Designing an antibody Fv against a spider Sm protein

A tryptophan in a loop, flanked by strands bearing leucine and isoleucine, was the most distinctive residue of this site on an Sm domain-containing protein from Trichonephila clavata. All structures and outcomes described here were computed, and none was verified by measurement.

Target sequence: MSATVDNVPIVNPRPFLRSLVGKWVIMKLKWGLTLKGRLVISDQYVNIQLDLVEIYDGETLLSHTHTILIRCNSMVYIHELHDEECEKIVSNWQSRGEFHEIQQQG

Starting Fv: VH: QVQLEQSGAEVKKPGSSVKVSCKASGPHFTAYEFSWVRQAPGQGLEWMGRIDADDGETNYAQKFQGRVTFTADKSTATSYMELRSLKSEDTAVYYCARALFFIINGPMDVWGLGTTVTVSS VL: DIVMTQSPLSLPVIPGEPASISCRSSQSLQNNFGNNFLDWYLQKPGQSPQLLIYLASNRASGVPDRFSGSGSGTDFTLTISRVEAEDVGVYYCLQNYDEDVYTFGGGTKLEIK

Computed backbone of the complex, before any changes:
């Protein structure tokens, strides 16, 4: 098992992904694209569901959609969005008139 | 804004083959799957299959298995559909379509304008 | 292959009135997470198909909110709350639950009376 050299302990990736459910995240795909959205469901074997998704190439917004299902093997990394970016993405969706409160699924 | 530009109309004789191209204008060609859908005159839509533009993996509807080949050329961002041993019932408009996202079994959100293939003796 | 059955085949409507189109599958389209792999497409006269609804109930970008999708498992409905003249065309459902073979319904032609 790999170890990190920083203050973060070595953990099973599944609990980390589950800890992000309900949060706004940024995800880098293996093709170089970036997704920003709210993590709805995470399954380390099958798929990741994001809602209120923006798709980026660098700083350029390419498209947006309400729901995307992504195979886990397409992801290079995922982490929580910084507060400023959360405010920006919420504002973007509000301006589209399509913002809805995300409900977590059990 | 991505667009799918398809090759022009074709008139073919029975027994020949046709190869239709579908050029994607946007970046990240290899991040998508492309489907081919045909529509005979006055008929509904018929899914022919799909190709993963990254690794070239294909799924063909059983009706076309053995007669159709999809390919993808990363250097030109172009998907191809070749249909062999043409019959008159293959007369149709052939559409290419891109899966909406990098998602599992994604919907076809971007469509080409279609390529009319006419098979007549 | 999963068989998709649409009804009605033809649906004449009066502008301003609601319309409802049914799609039934020969087996469940719902995965273990509750997602229903059912899309709706509209083909306007002389045009390519366009995506309206995916995952049974999500509107595609730019689709008016008068279009809604509902249903789960084997029974699905596309509803237009107030039909407009631009809504004429043929509506198709599609199952994309089976990774090996997607299948379209037979289509429903929406016409203005």
């Amino acid at each position: 098992m790999s170890a990190t050299v920083d203050n973060v302990p070595i953990v099973n990736p599944r609990p980390f992904l589950r800890s992000l459910v309900g949060k706004w995240v940024i995800m880098k795909l293996k093709w170089g694209l970036t997704l920003k959205g709210r993590l709805v469901i995470s399954d380390q074997y099958v798929n990741i569901q994001l809602d209120l998704v923006e798709i980026y190439d660098g700083e350029t917004l390419l498209s947006h959609t309400h729901t995307i299902l992504i195979r886990c093997n397409s992801m290079v990394y995922i982490h929580e969005l910084h507060d400023e970016e959360c405010e920006k993405i919420v504002s973007n969706w509000q301006s589209r008139g399509e913002f809805h409160e995300i409900q977590q699924q059990g | 804004q991505v667009q799918l530009e398809q090759s022009g109309a074709e008139v073919k004789k029975p027994g020949s083959s046709v190869k239709v191209s579908c050029k994607a204008s946007g970046p990240h060609f290899t991040a998508y799957e492309f489907s081919w859908v045909r529509q005979a005159p006055g008929q509904g839509l018929e899914w022919m299959g799909r190709i993963d533009a990254d690794d070239g993996e294909t799924n063909y509807a059983q009706k076309f298995q053995g007669r159709v080949t999809f390919t993808a050329d990363k250097s030109t961002a172009t998907s191809y559909m070749e249909l062999r041993s043409l019959k008159s019932e293959d007369t149709a408009v052939y559409y290419c379509a891109r899966a909406l996202f990098f998602i599992i079994n994604g919907p076809m959100d971007v469509w080409g304008l279609g390529t009319t293939v006419t098979v007549s003796s | 292959d999963i068989v998709m059955t649409q009804s009605p085949l033809s649906l004449p409507v009066i502008p301003g009135e609601p319309a409802s189109i049914s799609c039934r599958s020969s087996q469940s389209l719902q995965n273990n997470f509750g997602n229903n792999f059912l899309d709706w497409y509209l083909q306007k006269p002389g045009q390519s198909p366009q995506l309206l609804i995916y995952l049974a109930s999500n509107r595609a970008s730019g689709v008016p909110d008068r279009f809604s999708g509902s249903g789960s498992g084997t029974d699905f409905t596309l509803t237009i709350s107030r039909v407009e003249a631009e809504d004429v065309g043929v509506y198709y459902c599609l199952q994309n639950y089976d990774e090996d073979v997607y299948t379209f319904g037979g289509g429903t032609k929406l016409e203005i009376k």

Numbering runs sequentially along each chain, with binder residues marked VH or VL. At the start, VH CDR-H1 lay against that tryptophan, target Trp31, while CDR-H3 covered the nearby hydrophobic residues and paired with the backbone of target Leu69. VL met a more polar surface that included target Gln49, Thr65 and Arg71. Each trial altered the best design so far, called the template, and was compared with it.

Trial 1 put tyrosine in place of VL Asn58 in CDR-L2 and phenylalanine in place of VL Glu99 in CDR-L3. The asparagine had grazed target His66 and Thr67, and the glutamate had formed a salt bridge with target Arg71. The pair ranked lower and was dropped. No reliable pose emerged, so loss of the salt bridge was only a plausible cause.

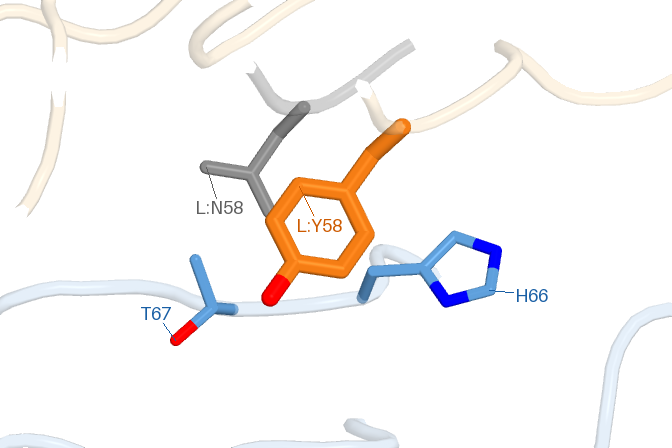
Tyrosine (orange) in place of VL Asn58 (gray), with target His66 and Thr67 (blue). Each close-up shows one of several predicted models, with close polar atoms joined by dashes; a bond that most other predictions lack is treated as absent in the text.

Trial 2 put tyrosine in place of VH Phe102 in CDR-H3 and phenylalanine in place of VL Leu55 in CDR-L2. The former had nestled among target Leu29, Trp31, Leu33, Leu35 and Ile55, the latter against target Thr67 and Leu69. This design was a far poorer predicted binder, and its placement was uncertain. A hydroxyl among hydrophobic side chains or the added bulk in VL could have been responsible.

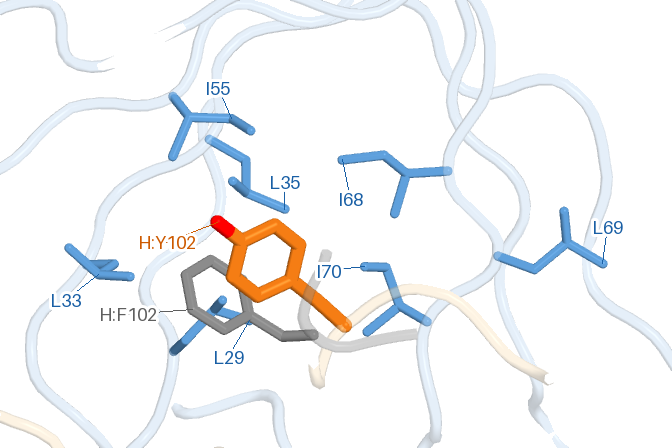
Tyrosine in place of VH Phe102, with target residues including Leu29, Leu33, Leu35 and Ile55.

Trial 3 put serine in place of VH Phe101, a CDR-H3 residue with no consistent target contact. The design was predicted to bind better and became the template. The new residue made a backbone hydrogen bond with target Arg71, and VH Asp54 gained a salt bridge to target Lys30. Removing a large, unused ring may have let the loop settle against the target strand.

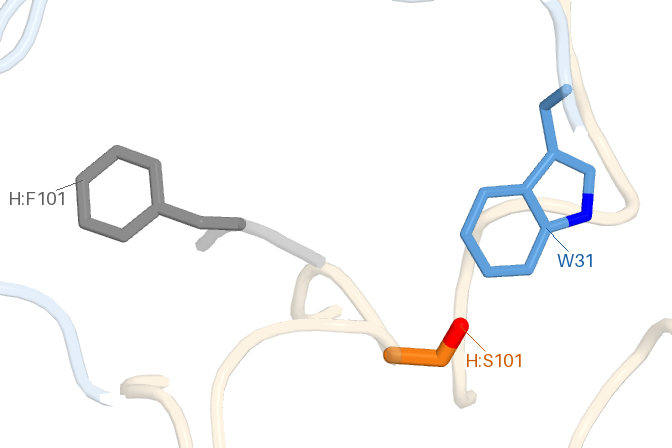
Serine in place of VH Phe101 near target Trp31, with the old binder laid onto the new pose.

Trial 4 put serine in place of VH Ile104 in CDR-H3, which had touched target Asn47, Leu69, Ile70 and Arg71. The change was predicted to be tolerated but was not kept. Serine retained only the contact with target Leu69, including the hydrogen bond between their backbones, suggesting that the main chain mattered more here than hydrophobic bulk. VH Arg50 also no longer sat near the like charge of target Arg71, perhaps offsetting the lost packing.

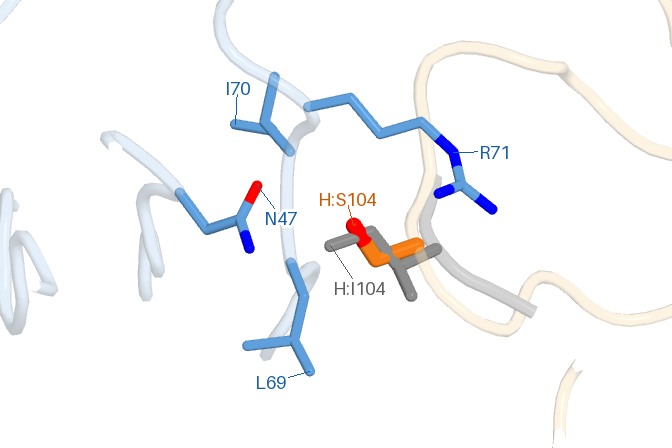
Serine in place of VH Ile104, with target Asn47, Leu69, Ile70 and Arg71.

Trial 5 put lysine in place of VH Thr30 in CDR-H1, which had made a backbone hydrogen bond with target Trp31. The design ranked about level, and the template stood. Lysine only brushed the tryptophan, while VH Asp54 traded its salt bridge for a hydrogen bond to that same target residue. Gains and losses may have roughly cancelled.

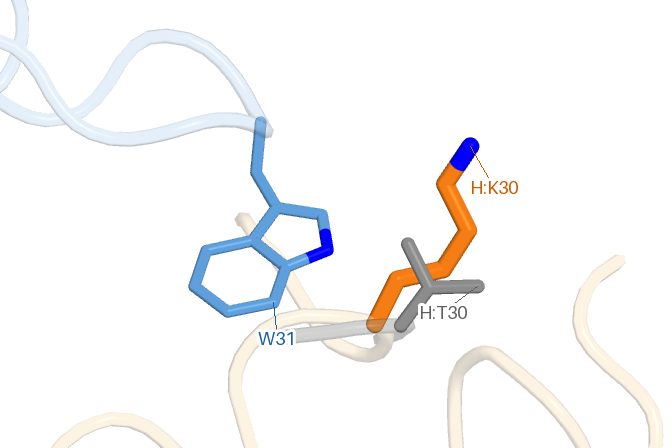
Lysine in place of VH Thr30, beside target Trp31.

Trial 6 put tyrosine in place of VL Phe37, a CDR-L1 residue resting on target Leu69. Predicted binding was much the same, and the change was left behind. Tyrosine scarcely reached the leucine, VL Asn35 lost its contact there, and the salt bridge from VL Glu99 disappeared. The contacts did not explain why these losses cost so little.

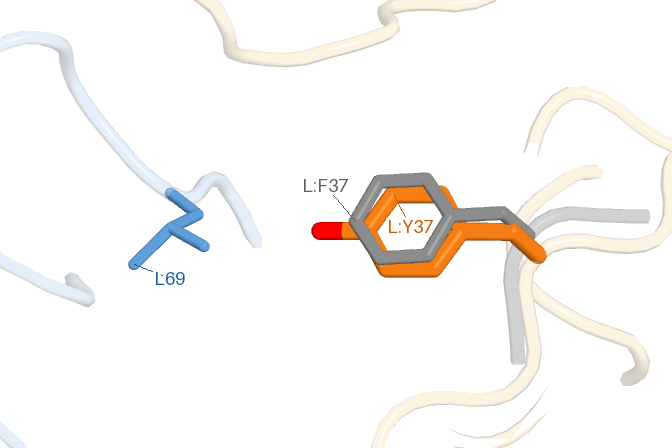
Tyrosine in place of VL Phe37, beside target Leu69.

Trial 7 put leucine in place of VH Asp54 in CDR-H2, the salt-bridge partner of target Lys30. The change was predicted to be tolerated, without displacing the template. Leucine made only glancing contact with target Lys30 and Trp31. The charge pair was probably worth little, as is common where water competes for both partners.

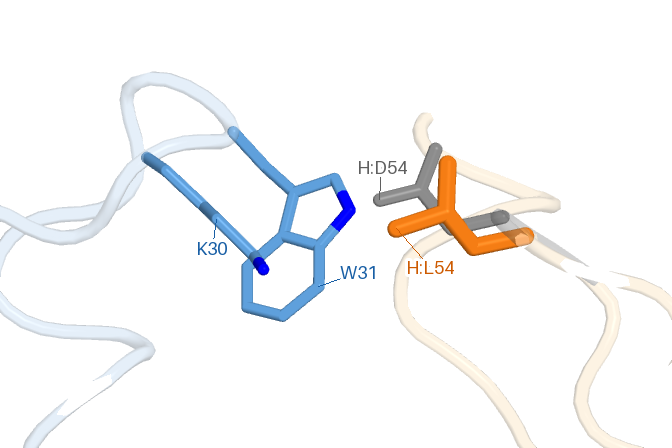
Leucine in place of VH Asp54, with target Lys30 and Trp31.

Trial 8 put tyrosine in place of VH Ala31 in CDR-H1, which had sat against target Trp31. The design was predicted to bind worse. Tyrosine reached target Leu33 and Leu62 as well, but VH His28 came away from target Leu33 and VH Thr30 lost its backbone hydrogen bond. The larger ring seemed to win its contacts by disturbing the fit of its neighbours.

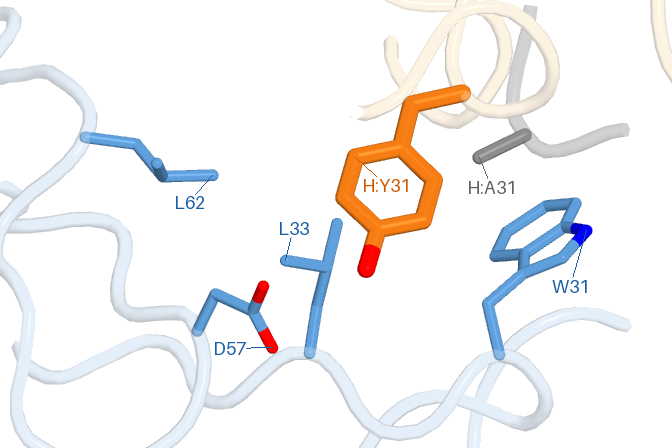
Tyrosine in place of VH Ala31, with target Trp31, Leu33, Asp57 and Leu62.

Trial 9 put glycine in place of VH Asp54, still paired with target Lys30 in the template. The ranking was essentially unchanged, so aspartate stayed. Glycine made no lasting contact, VH Ile104 left target Asn47, and VL Asn35 lost its hydrogen bond to target Gln49. As with leucine, the salt bridge appeared dispensable.

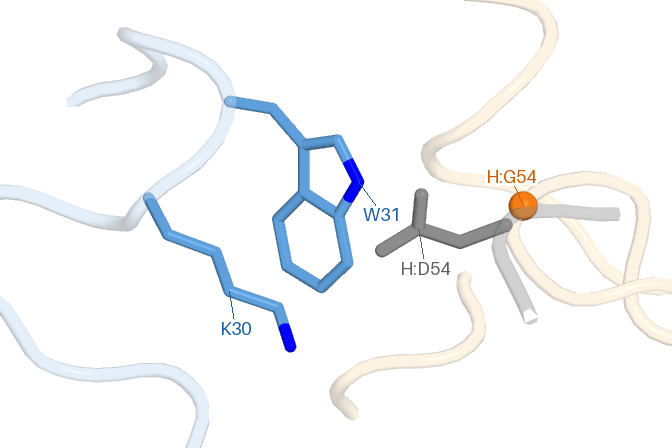
Glycine in place of VH Asp54, with target Lys30 and Trp31.

Trial 10 put tyrosine in place of VH Leu100 and leucine in place of VH Phe102, both in CDR-H3. The first had only skimmed target Ile55; the second had lain against target Leu29, Trp31 and Leu35 and paired with the backbone of target Arg71. The design ranked far lower and could not be placed reliably. Losing the aromatic ring was a likely cause, though crowding by the new tyrosine could not be excluded.

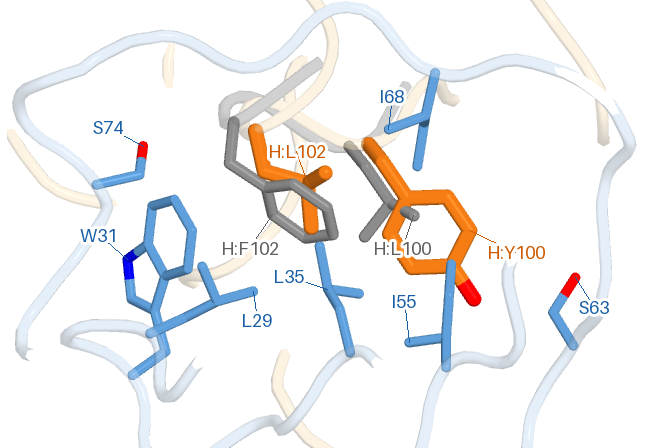
Leucine in place of VH Phe102 and tyrosine in place of VH Leu100, with target residues including Leu29, Trp31, Leu35 and Ile55.

Trial 11 put tryptophan in place of VH Ala31, the small neighbour of target Trp31. The change was predicted to be severely damaging. The indole spread over target Trp31, Leu33, Asp57 and Leu62, while VH His28 lost its packing on target Leu33 and Asp57, and VH Thr30 again lost its hydrogen bond. Together with the tyrosine result, this implied a penalty that grew with size.

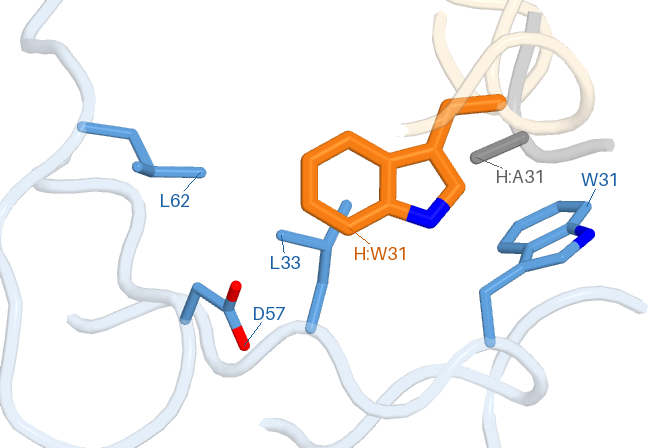
Tryptophan in place of VH Ala31, with target Trp31, Leu33, Asp57 and Leu62.

Trial 12 put methionine in place of VL Leu55, which had leaned on target Thr67. The design ranked higher and became the template. Methionine touched the same threonine, and VL Asn35 lost contact with target Leu69, so the contacts offered no clear explanation. A flexible, unbranched chain may simply have fitted more easily.

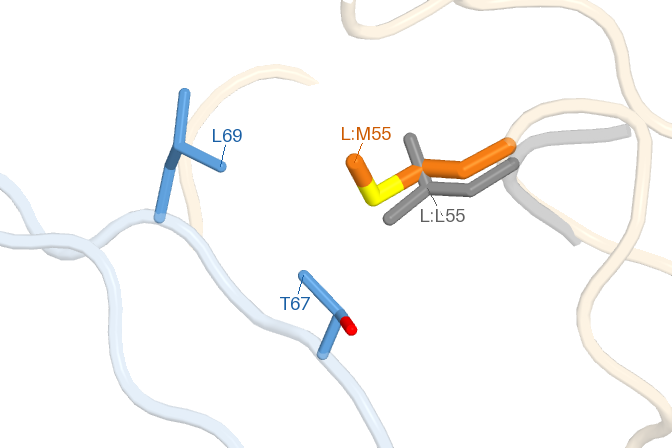
Methionine in place of VL Leu55, with target Thr67 and Leu69.

Trial 13 put glycine in place of VH Ser101 and phenylalanine in place of the framework residue VL Tyr54. The serine had made a backbone hydrogen bond with target Arg71, and the tyrosine had bonded to target Thr65 and the backbone of target His66. The result was a poorer predicted binder. Glycine kept its bond, whereas phenylalanine lost those of the tyrosine. The missing phenolic hydroxyl was the likelier cause, although glycine might also have loosened CDR-H3.

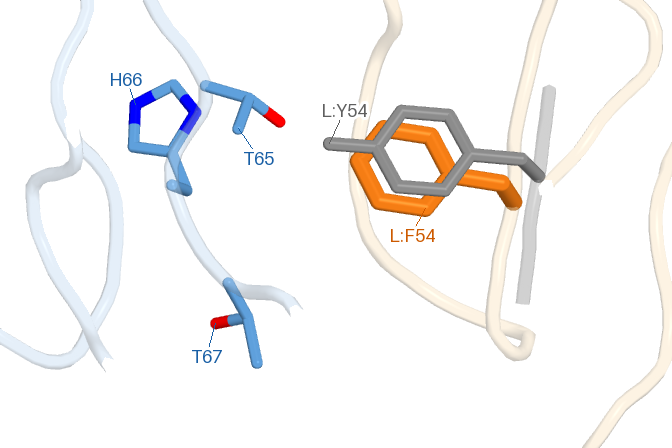
Phenylalanine in place of VL Tyr54, with target Thr65, His66 and Thr67.

Trial 14 put leucine in place of VH Ala31 and serine in place of VH Asp54. The alanine had rested on target Trp31, while the aspartate by now only grazed target Lys30 and Trp31. The pair was predicted to bind worse. Leucine extended to target Leu33, and serine found no stable partner. Since other replacements of the aspartate had been tolerated, suspicion fell on the added bulk at VH position 31.

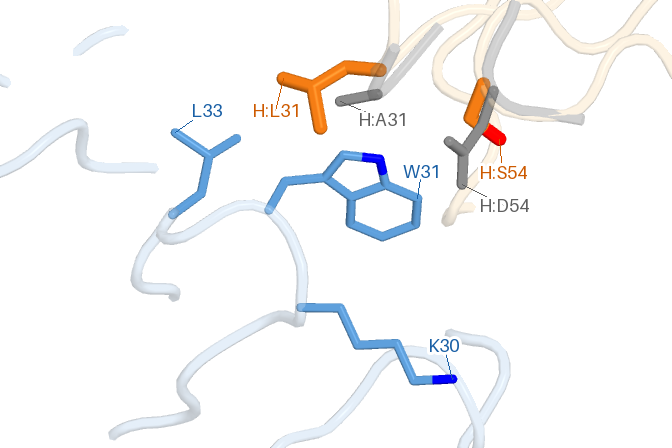
Leucine in place of VH Ala31 and serine in place of VH Asp54, with target Lys30, Trp31 and Leu33.

Trial 15 put lysine in place of VH Thr30 and serine in place of VH Ile104. The threonine had made its backbone bond with target Trp31, and the isoleucine had touched target Asn47, Leu69, Ile70 and Arg71. The combination was predicted to be advantageous and became the template. Serine kept the backbone pairing and now hydrogen bonded to target Asn47, while lysine hardly met the target. Elsewhere, VH Asp54 bonded to target Trp31, VH Phe102 reached target Ile70, and VL Tyr54 bonded to the backbone of target Thr67. Each change had been neutral alone in an earlier template, so the apparently closer fit may have needed both, or the intervening VL Met55.

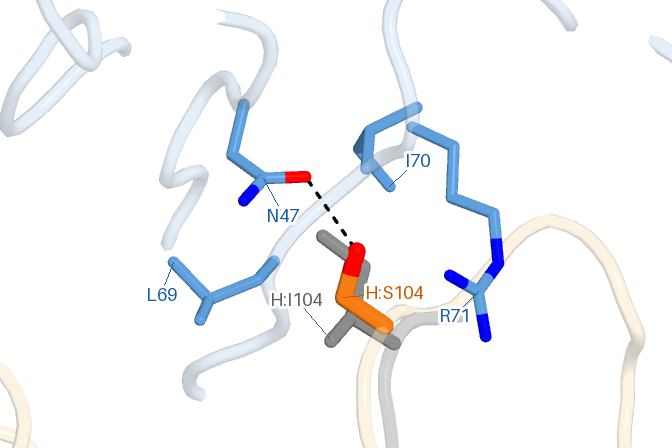
Serine in place of VH Ile104, with target Asn47, Leu69, Ile70 and Arg71.

Trial 16 put leucine in place of VL Val101, a CDR-L3 residue without a regular target contact. The design ranked about the same and was not adopted. Leucine likewise stayed off the target, which probably explained the indifference, although VL Phe33 gained a contact with target Leu69 and VH Ser104 lost its contact with target Arg71.

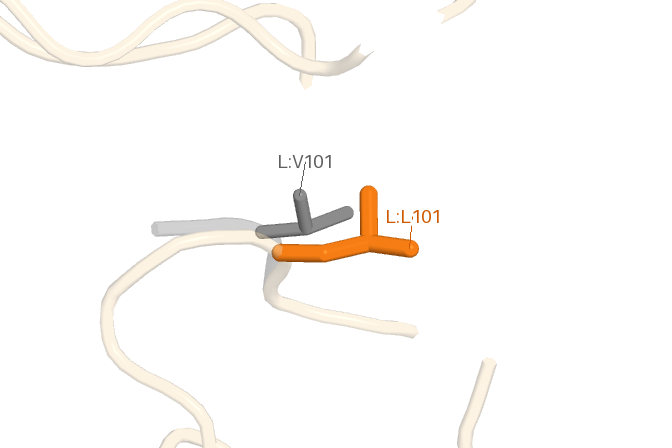
Leucine in place of VL Val101, with no target residue near enough to be drawn.

Trial 17 put tyrosine in place of VH Phe102 and tryptophan in place of VL Tyr102 in CDR-L3. The phenylalanine had lain among target Leu29, Trp31, Leu35 and Ile70, whereas the VL residue had no persistent contact. The pair was predicted to be damaging. The new tyrosine kept the backbone pairing but exchanged target Leu35 and Ile70 for Leu33, and VL Glu99 lost its salt bridge. The hydroxyl probably suited this hydrophobic patch poorly, though the new tryptophan, still off the target, could have acted indirectly.

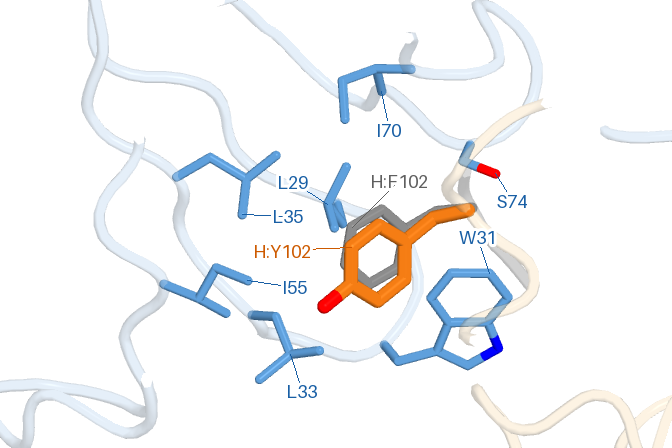
Tyrosine in place of VH Phe102, with target residues including Leu29, Trp31, Leu33, Leu35 and Ile70.

Trial 18 put tyrosine in place of VL Arg59 in CDR-L2, which had just reached target His66. The change was predicted to be tolerated, and the template stood. Tyrosine touched the histidine just as lightly, and VH Phe102 lost contact with target Ile70. This position seemed too peripheral to matter much.

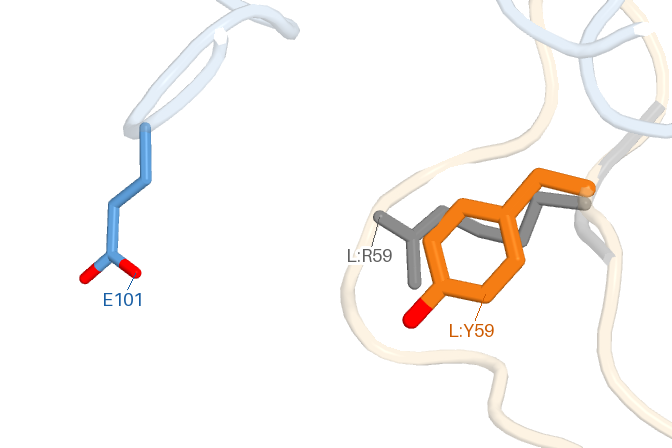
Tyrosine in place of VL Arg59, with target Glu101.

The best design came from trial 15 and ranked far higher than the start, with moderate confidence in its predicted interface. It carried VH Lys30, VH Ser101, VH Ser104 and VL Met55.

Final Fv: VH: QVQLEQSGAEVKKPGSSVKVSCKASGPHFKAYEFSWVRQAPGQGLEWMGRIDADDGETNYAQKFQGRVTFTADKSTATSYMELRSLKSEDTAVYYCARALSFISNGPMDVWGLGTTVTVSS VL: DIVMTQSPLSLPVIPGEPASISCRSSQSLQNNFGNNFLDWYLQKPGQSPQLLIYMASNRASGVPDRFSGSGSGTDFTLTISRVEAEDVGVYYCLQNYDEDVYTFGGGTKLEIK

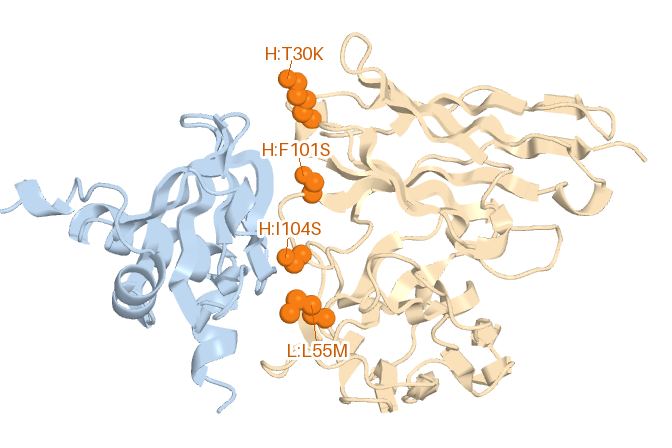
The whole final complex, with the target pale blue, the binder pale orange and the side chains that differ from the start as orange spheres.

The predictions favored a CDR-H3 that hydrogen bonded through its backbone along target Leu69 to Arg71. Serine suited VH position 101 and, alongside VH Lys30, position 104. Between them, VH Phe102 presented a nonpolar ring to target Leu29, Trp31 and Leu35, and VH Ile103 covered target Ile68. In CDR-H1, the preference was for a small VH Ala31 against target Trp31, leaving room for VH His28 at target Leu33 and Asp57. In VL, the favored arrangement had methionine at position 55, the hydroxyl of Tyr54 at target Thr65 to Thr67, and Glu99 opposite target Arg71, although the latter two were never changed alone.

The clearest thing to avoid was bulk at VH position 31, where extra contacts came with poorer predicted binding. Every design that replaced VH Phe102 also ranked lower, always in company with a second change. VH position 54 and VL positions 37, 59 and 101 accepted the replacements tried singly. Overall, the predictions favored backbone pairing and a well-seated aromatic ring, with small side chains nearby that let both fit closely.